# Editing a Nanobody Against KhpA, One Step at a Time

The target is the RNA-binding protein KhpA from Thermorudis.

Target sequence: MSGLIRYLASQLVERPDAIQIRSRRRGRAVIIRLSVAPDQLGKVIGREGRIARAMRTLLSIAAIRYGVHASLTIDDQIEPEQQPATEA

Starting binder, a nanobody numbered sequentially along the chain: QVQLQESGGGLVQAGGSLRLSCAASGITIRDNAIAWYRQTPGKQRERIAIIDVGGRITYVDSVKGRFTISRDDAKNTMYLQMNSLIPEDTAVYYCNLAKDVFEVEVLFWGRGTQVTVSS

Here is the predicted structure of the unmutated complex.
């Protein structure tokens, strides 16, 4: 399910490699968090929220197949990724 | 185009008080949930106070009774009154606005303001 949101968001923003996806599962509830740069937020929300609504609808359809209830959160806070320490 | 701007942070001695403000532009805070978060280095950002869409106010236990979240819809500004500060309150404080867009939660973040409490 997070792969679906990553794919969709990557088609919408200028820098697809800068988006962040996080998921949290609590029983049969799954929360997908999409983070984009502040200047890109309008592109994933769309006019009158139409794109965000479409992404949420597609996510809900996918969630049925996995027997979960999924929700989508979108924010403008990109956090640095935790990276493995490079050598020495 | 939405911007949240915090102010009022700084250095204060233990037992002191600060009032944080967060002015919103490009979006109205009316009809939306508002919250304050804080983050210390190496830890995840935690929500410490929220006014939800229905107007219910919730605090985490560590600040309950000492901090008060409020809003002024006419000024499009949210506030956090922080009393009886302790060194453990030292953190970067962020304001947050949560808007429901067709059952998608959209979160807007401020840039953060440093609060440092010295003993």
């Amino acid at each position: 399910m997070s792969g679906l949101i990553r794919y969709l968001a990557s088609q919408l923003v200028e820098r697809p490699d800068a988006i962040q996806i996080r998921s949290r599962r609590r029983g049969r509830a799954v929360i997908i968090r999409l983070s984009v740069a502040p200047d890109q937020l309008g592109k994933v929300i769309g006019r009158e929220g139409r794109i965000a609504r479409a992404m949420r609808t597609l996510l809900s359809i996918a969630a049925i197949r996995y027997g979960v209830h999924a929700s989508l959160t979108i924010d403008d806070q990109i956090e640095p990724e935790q990276q493995p320490a490079t050598e020495a | 185009q939405v911007q949240l701007q915090e102010s009022g942070g700084g250095l204060v001695q233990a037992g002191g008080s600060l009032r944080l403000s967060c002015a919103a532009s490009g979006i109205t805070i009316r009809d939306n949930a508002i919250a304050w978060y804080r983050q210390t280095p190496g830890k995840q950002r935690e929500r410490i106070a929220i006014i939800d869409v229905g107007g219910r106010i919730t605090y985490v236990d560590s600040v309950k009774g000492r901090f008060t979240i409020s809003r002024d819809d006419a000024k499009n500004t949210m506030y956090l009154q922080m009393n009886s500060l302790i060194p453990e309150d030292t953190a970067v404080y962020y304001c947050n606005l949560a808007k429901d867009v067709f059952e998608v939660e959209v979160l807007f973040w401020g840039r953060g303001t440093q609060v440092t409490v010295s003993s």

Structures and binding effects alike are computed by a structure prediction model; none has been measured in a laboratory.

## Step 1: E to G at position 103

The starting design is the first running best. Its E103 sits in CDR3, the long third loop of the nanobody, where it packs against the target's helix residue R56 and forms a salt bridge with it. Glycine has no side chain to do either.

The E to G at position 103 variant is predicted to engage the target about as strongly as the running best does. G103 keeps only slight contact with the target's R56 and L72. The likely reading is that this salt bridge, although chemically sensible, contributes little here. The running best stays as it is.

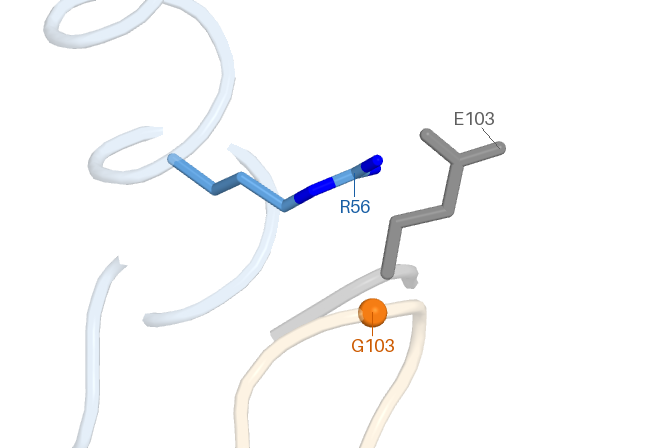
Close-up of E to G at position 103, with the old side chain in gray, the new one in orange and the target's R56 in blue. Dashes in these pictures mark polar contacts in a single prediction; only those that persist from model to model count as bonds in the text.

## Step 2: V to T at position 104, with L to T at position 107

Both residues are in CDR3. The binder's V104 is buried among the target's A52, R56, L72 and I74, where helix meets strand. The binder's L107 packs on the target's T73 and D75, while its backbone pairs with I74 and D76. Threonine is close to valine in size but carries a hydroxyl group.

In the predictions, this pair of substitutions appears to compromise binding severely. The model no longer places the binder with confidence, so there are no new contacts to interpret. A polar group in the greasy pocket around V104 is a plausible cause, but the two substitutions are not separated. Neither is kept.

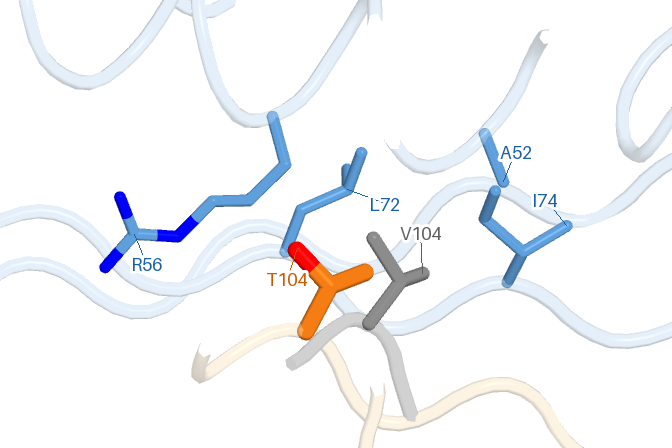
Close-up of V to T at position 104, with the target's A52, R56, L72 and I74.

## Step 3: F to N at position 108

The binder's F108, near the end of CDR3, packs on the target's helix residue L41. Asparagine is smaller and polar.

Flag on F to N at position 108: a possible affinity loss, and a large one by prediction. The binder again has no reliable placement. Since this substitution is made alone, the loss belongs to it, and the likely reason is that asparagine cannot replace the ring's hydrophobic contact with L41. The running best is unchanged.

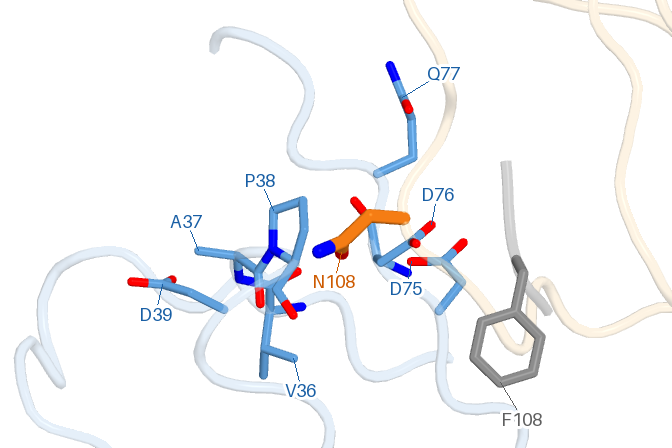
Close-up of F to N at position 108, laid onto the earlier design's pose, with nearby target residues including P38, D39, D75 and D76.

## Step 4: F to Y at position 102, with L to F at position 107

The binder's F102 packs on the target's G49 and R53, at one end of the CDR3 contact. L107 lies along the target's strand, touching T73 and D75. Tyrosine adds a hydroxyl to the ring at 102; phenylalanine adds bulk at 107.

This pair compromises predicted affinity for the target, plainly though not drastically. Y102 still packs on R53 but loses G49. F107 keeps every contact L107 had, while neighboring E105 stops packing on the target's T73. The larger ring at 107 may crowd that neighbor, but the pair leaves the blame open. The running best stays.

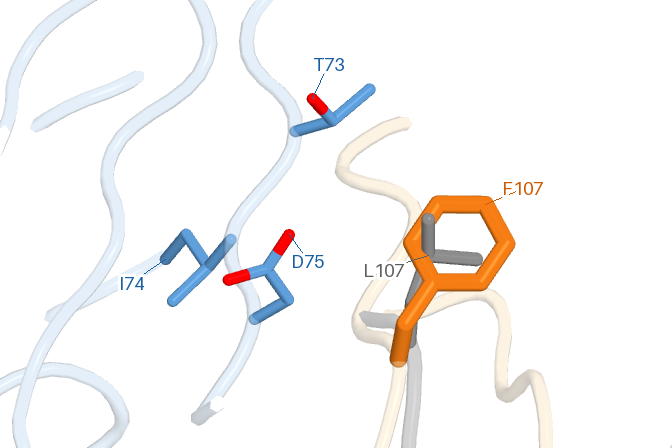
Close-up of L to F at position 107, with the target's T73, I74 and D75.

## Step 5: E to T at position 103, with L to F at position 107

The same change at 107 returns with a different partner. In the running best, the binder's E103 has its salt bridge to the target's R56, and L107 packs on T73 and D75.

This variant is predicted to engage the target less strongly than the running best does, by a clear margin. T103 only grazes the target's R56 and L72. F107 again holds its contacts, and the binder's V106 gains packing on I74, but E105 loses T73 and W109 loses its packing on D75. Both pairs containing F107 cost E105 the same contact, which fits crowding without proving it. Neither substitution is carried forward.

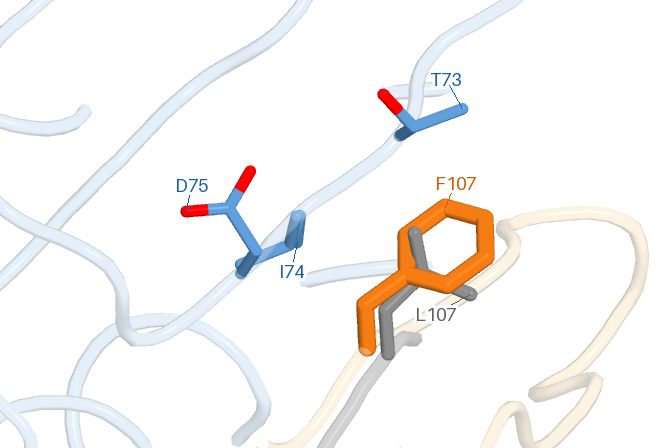
Close-up of L to F at position 107 in this second pairing, with the target's T73, I74 and D75.

## Step 6: E to R at position 105

The binder's E105 pairs backbone to backbone with the target's strand residues L72 and I74, and packs on T73 between them. Arginine reverses the side chain's charge.

In the predictions, E to R at position 105 appears to be neutral. R105 keeps all of those contacts. The likely lesson is that the backbone matters more than the side chain's charge at this position. With no gain to claim, the running best remains.

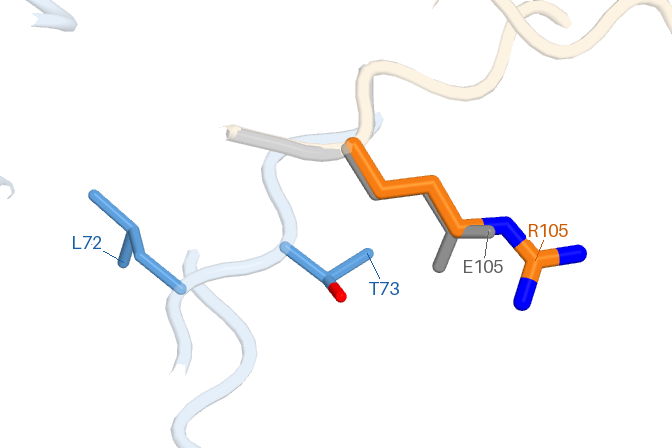
Close-up of E to R at position 105, with the target's L72 and T73.

## Step 7: E to T at position 103, with V to W at position 106

E103 has its charged contact with the target's R56. The binder's V106 packs on the target's helix residue I45. Tryptophan is far larger than valine.

Flag on this pair: a possible affinity loss, predicted to be large. No trustworthy placement of the binder survives. Tryptophan may simply be too big for the space beside I45, though T103 is present as well and the two effects cannot be divided. The running best is retained.

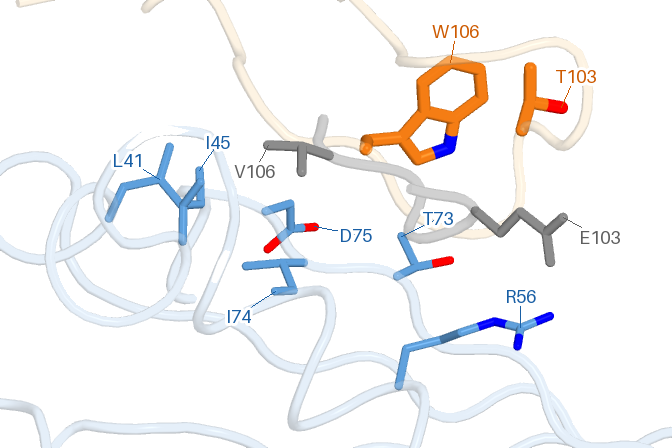
Close-up of E to T at position 103 and V to W at position 106, laid onto the earlier design's pose, with target residues including L41, I45 and R56.

## Step 8: V to I at position 106, with F to K at position 108

The binder's V106 rests on the target's I45, and F108 rests on L41. Isoleucine adds one carbon to valine; lysine swaps an aromatic ring for a flexible, positively charged chain.

The pair severely compromises predicted affinity for the target, and the binder's position becomes uncertain. Loss of the ring at 108 is a reasonable suspect, since asparagine alone fails there too, but the contribution of I106 remains unknown. Both substitutions are dropped.

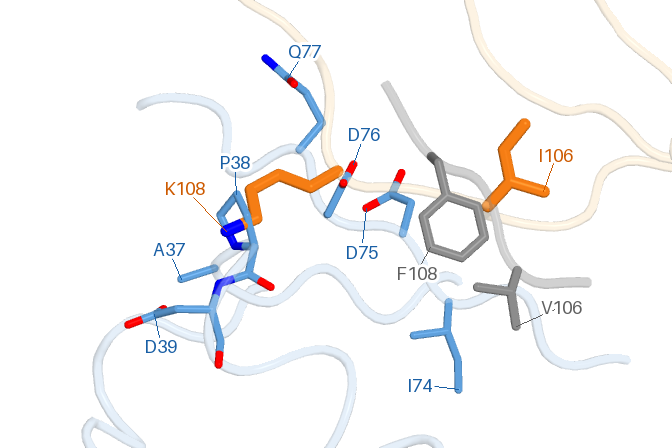
Close-up of V to I at position 106 and F to K at position 108, laid onto the earlier design's pose, with target residues including P38, D39, D75 and D76.

## Step 9: G to D at position 54, with L to N at position 107

The binder's G54 lies in CDR2, the second loop, and has no steady contact with the target. L107 packs on the target's T73 and D75 and pairs through its backbone with I74 and D76.

This variant is predicted to engage the target more strongly than the running best does. N107 keeps the backbone pairing and the packing on D75, and adds a hydrogen bond to D75. The pose also shifts: V106 now reaches the target's L41, and F108 reaches D76. D54 still touches nothing steadily. A polar side chain beside D75 plausibly helps, but the shared credit cannot be split. Both substitutions join the running best.

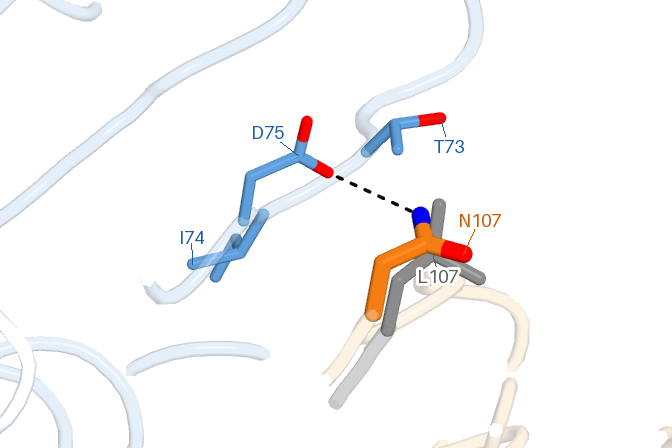
Close-up of L to N at position 107, with the target's T73, I74 and D75.

## Step 10: F to M at position 102, with V to L at position 104

The binder's F102 packs on the target's G49 and R53, and V104 fills the pocket formed by A52, R56, L72 and I74. Both replacements are hydrophobic, but their shapes differ.

In the predictions, this pair appears to compromise binding by a large margin. M102 and L104 touch the same target residues as before. Nearby, however, E103 no longer packs on R56, and E105 loses its backbone bond with L72. Leucine's extra size may disturb the tight fit at 104, but the contacts do not fully explain so large a drop. The running best is kept.

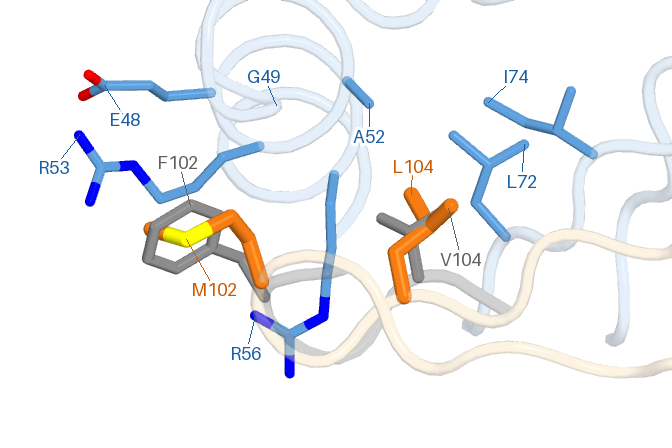
Close-up of F to M at position 102 and V to L at position 104, with target residues including G49, R53, R56 and L72.

## Step 11: F to H at position 102

Position 102 is now tested alone. The binder's F102 packs on the target's G49 and R53. Histidine is also a ring, but a polar one.

Flag on F to H at position 102: a possible affinity gain, predicted to be clear. H102 keeps both packing contacts, and its side chain adds a hydrogen bond to the backbone of the target's E48. That extra polar contact is the likely source of the gain. H102 enters the running best.

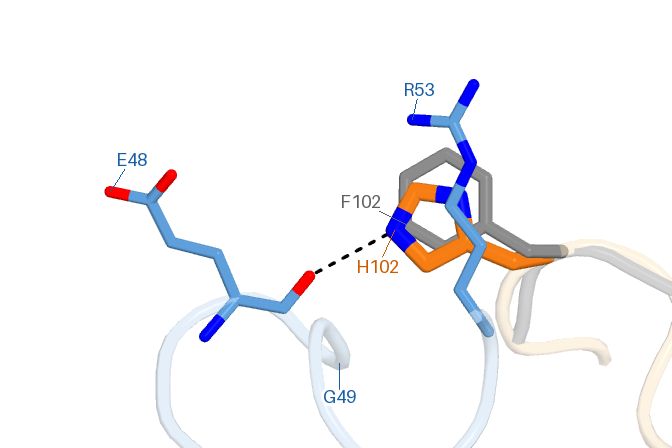
Close-up of F to H at position 102, with the target's E48, G49 and R53.

## Step 12: V to I at position 104, with N to V at position 107

V104 still fills its pocket between the target's helix and strand. The binder's N107 hydrogen-bonds to the target's D75, packs on it, and pairs through its backbone with I74 and D76.

The pair strongly compromises predicted affinity for the target. I104 keeps all of V104's contacts. V107 keeps the backbone pairing and the packing but loses the side-chain bond to D75. V106 also loses L41, and F108 loses D76, while W109 gains contacts with D75 and Q77. Valine's inability to hydrogen-bond through its side chain may contribute; how much I104 adds is unclear. The running best stands.

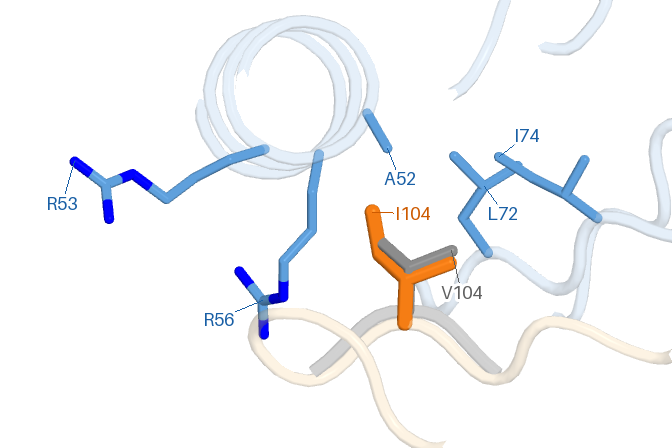
Close-up of V to I at position 104, with the target's A52, R53, R56, L72 and I74.

## Step 13: E to N at position 105, with V to F at position 106

The binder's E105 pairs with the target's L72 and I74 and packs on T73. Its neighbor V106 now packs on both L41 and I45.

This variant is predicted to engage the target far less strongly than the running best does, with no dependable placement. Phenylalanine may be too bulky beside those two helix residues, but N105 changes at the same time, so the cause stays open. Neither is adopted.

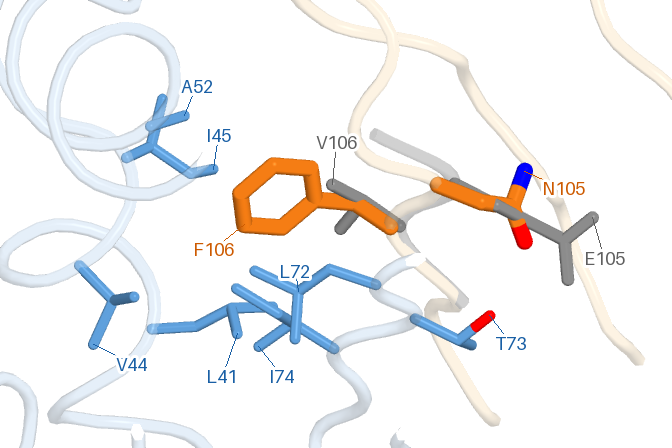
Close-up of E to N at position 105 and V to F at position 106, with target residues including L41, I45, L72 and T73.

## Step 14: V to I at position 104, with N to L at position 107

Isoleucine returns at 104, in the pocket around the target's A52, R56, L72 and I74. At 107, leucine replaces the asparagine that hydrogen-bonds to D75.

In the predictions, this pair too appears to compromise binding heavily. I104 again matches V104's contacts. L107 regains packing on T73 but gives up the bond to D75, while E105 loses T73, F108 loses D76, and G110 loses its backbone bond to Q77. Losing the polar partner for D75 is a plausible part of the cause, not an isolated one. The running best is unchanged.

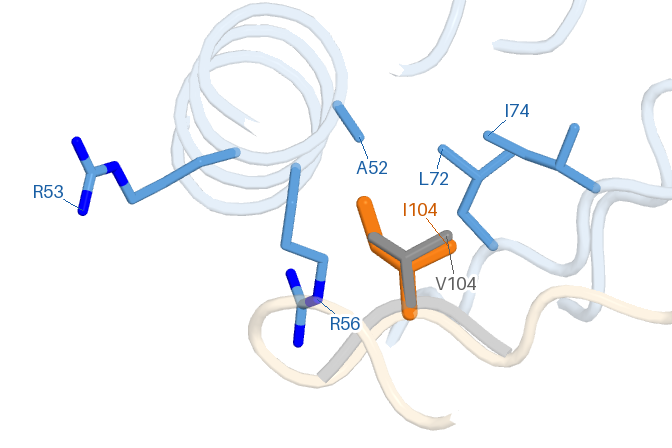
Close-up of V to I at position 104 in this second pairing, with the target's A52, R53, R56, L72 and I74.

## Step 15: V to I at position 101, with H to F at position 102

The binder's V101, early in CDR3, makes only light contact with the target's I45 and G49. H102 packs on G49 and R53 and bonds to the backbone of E48.

Flag on this pair: a possible affinity loss, predicted to be plain. I101 settles more firmly on I45. F102 keeps its packing and gains a backbone bond to R56, but the side-chain bond to E48 is gone. That fits the benefit seen when histidine arrives, although I101 may matter too. The running best keeps V101 and H102.

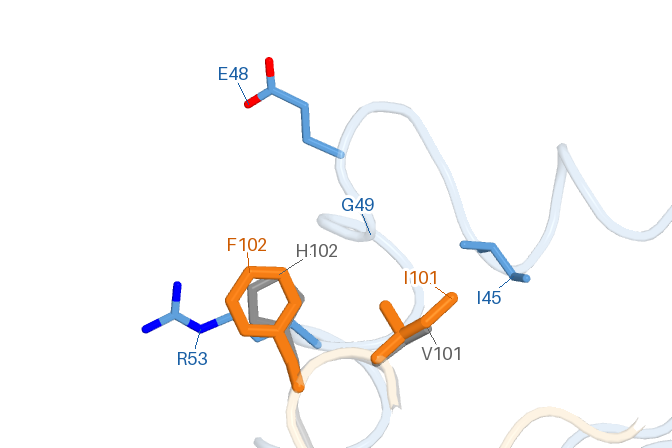
Close-up of V to I at position 101 and H to F at position 102, with the target's I45, E48, G49 and R53.

## Step 16: V to Y at position 104

Here the binder's V104, enclosed by the target's A52, R56, L72 and I74, changes alone. Tyrosine is much larger and carries a hydroxyl.

The substitution severely compromises predicted affinity for the target, and the model finds no pose it trusts. The likely reason is size: a pocket that fits valine has little room for a tyrosine ring. V104 stays in the running best.

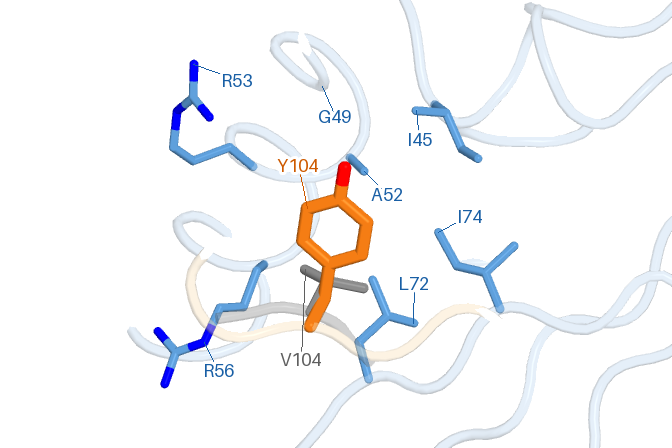
Close-up of V to Y at position 104, with target residues including A52, R56, L72 and I74.

## Step 17: H to E at position 102, with F to Y at position 108

The binder's H102 packs on the target's G49 and R53 and bonds to the backbone of E48. F108 packs on L41 and D76. Glutamate brings negative charge to 102; tyrosine keeps the ring at 108 and adds a hydroxyl.

This variant is predicted to engage the target more strongly than the running best does. E102 gives up the bond to E48 but forms a salt bridge with R53, keeps its packing, and gains a backbone bond to R56. Y108 holds the same contacts as F108. W109 adds contacts with D75, while E105 loses its backbone bond with L72. Opposite charges at 102 and R53 plausibly help, but the pair shares the credit. Both substitutions are carried forward.

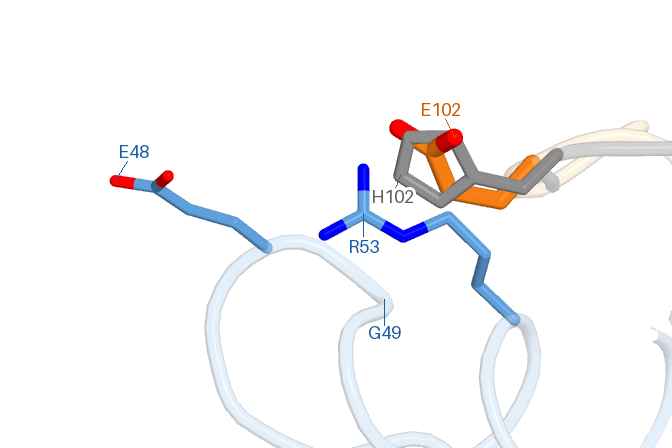
Close-up of H to E at position 102, with the target's E48, G49 and R53.

## The final design

The last running best is the best design overall, predicted to bind far more strongly than the starting one. It differs at positions 54, 102, 107 and 108.

Final binder sequence: QVQLQESGGGLVQAGGSLRLSCAASGITIRDNAIAWYRQTPGKQRERIAIIDVDGRITYVDSVKGRFTISRDDAKNTMYLQMNSLIPEDTAVYYCNLAKDVEEVEVNYWGRGTQVTVSS

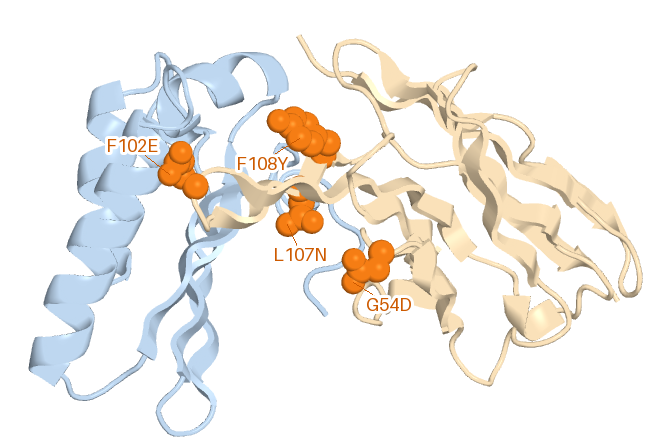
The whole final complex, with the target in pale blue, the binder in pale orange, and the side chains that differ from the start as orange spheres.

## What this target wants from a binder

The predictions favor a CDR3 that lies along the target's strand, from L72 to D75, while reaching its helices. Position 104 carries the center and favors valine: tyrosine alone fails, and threonine, leucine and isoleucine appear only in failing pairs. Position 106 also favors a small hydrophobic valine, though its larger replacements are never tested alone.

Position 108 wants an aromatic ring against L41; asparagine alone fails, and lysine fails in a pair. Position 102 favors a polar or charged side chain that can reach E48 or R53. Histidine is the clean evidence, while glutamate's gain is shared. Position 107 appears to favor asparagine facing D75, again with shared credit.

Positions 103 and 105 are more forgiving, since glycine at 103 and arginine at 105 are each neutral alone. The predictions advise against bulk or added polarity in the pocket at 104, and against losing the ring at 108. They also advise against assuming that preserved contacts mean preserved binding.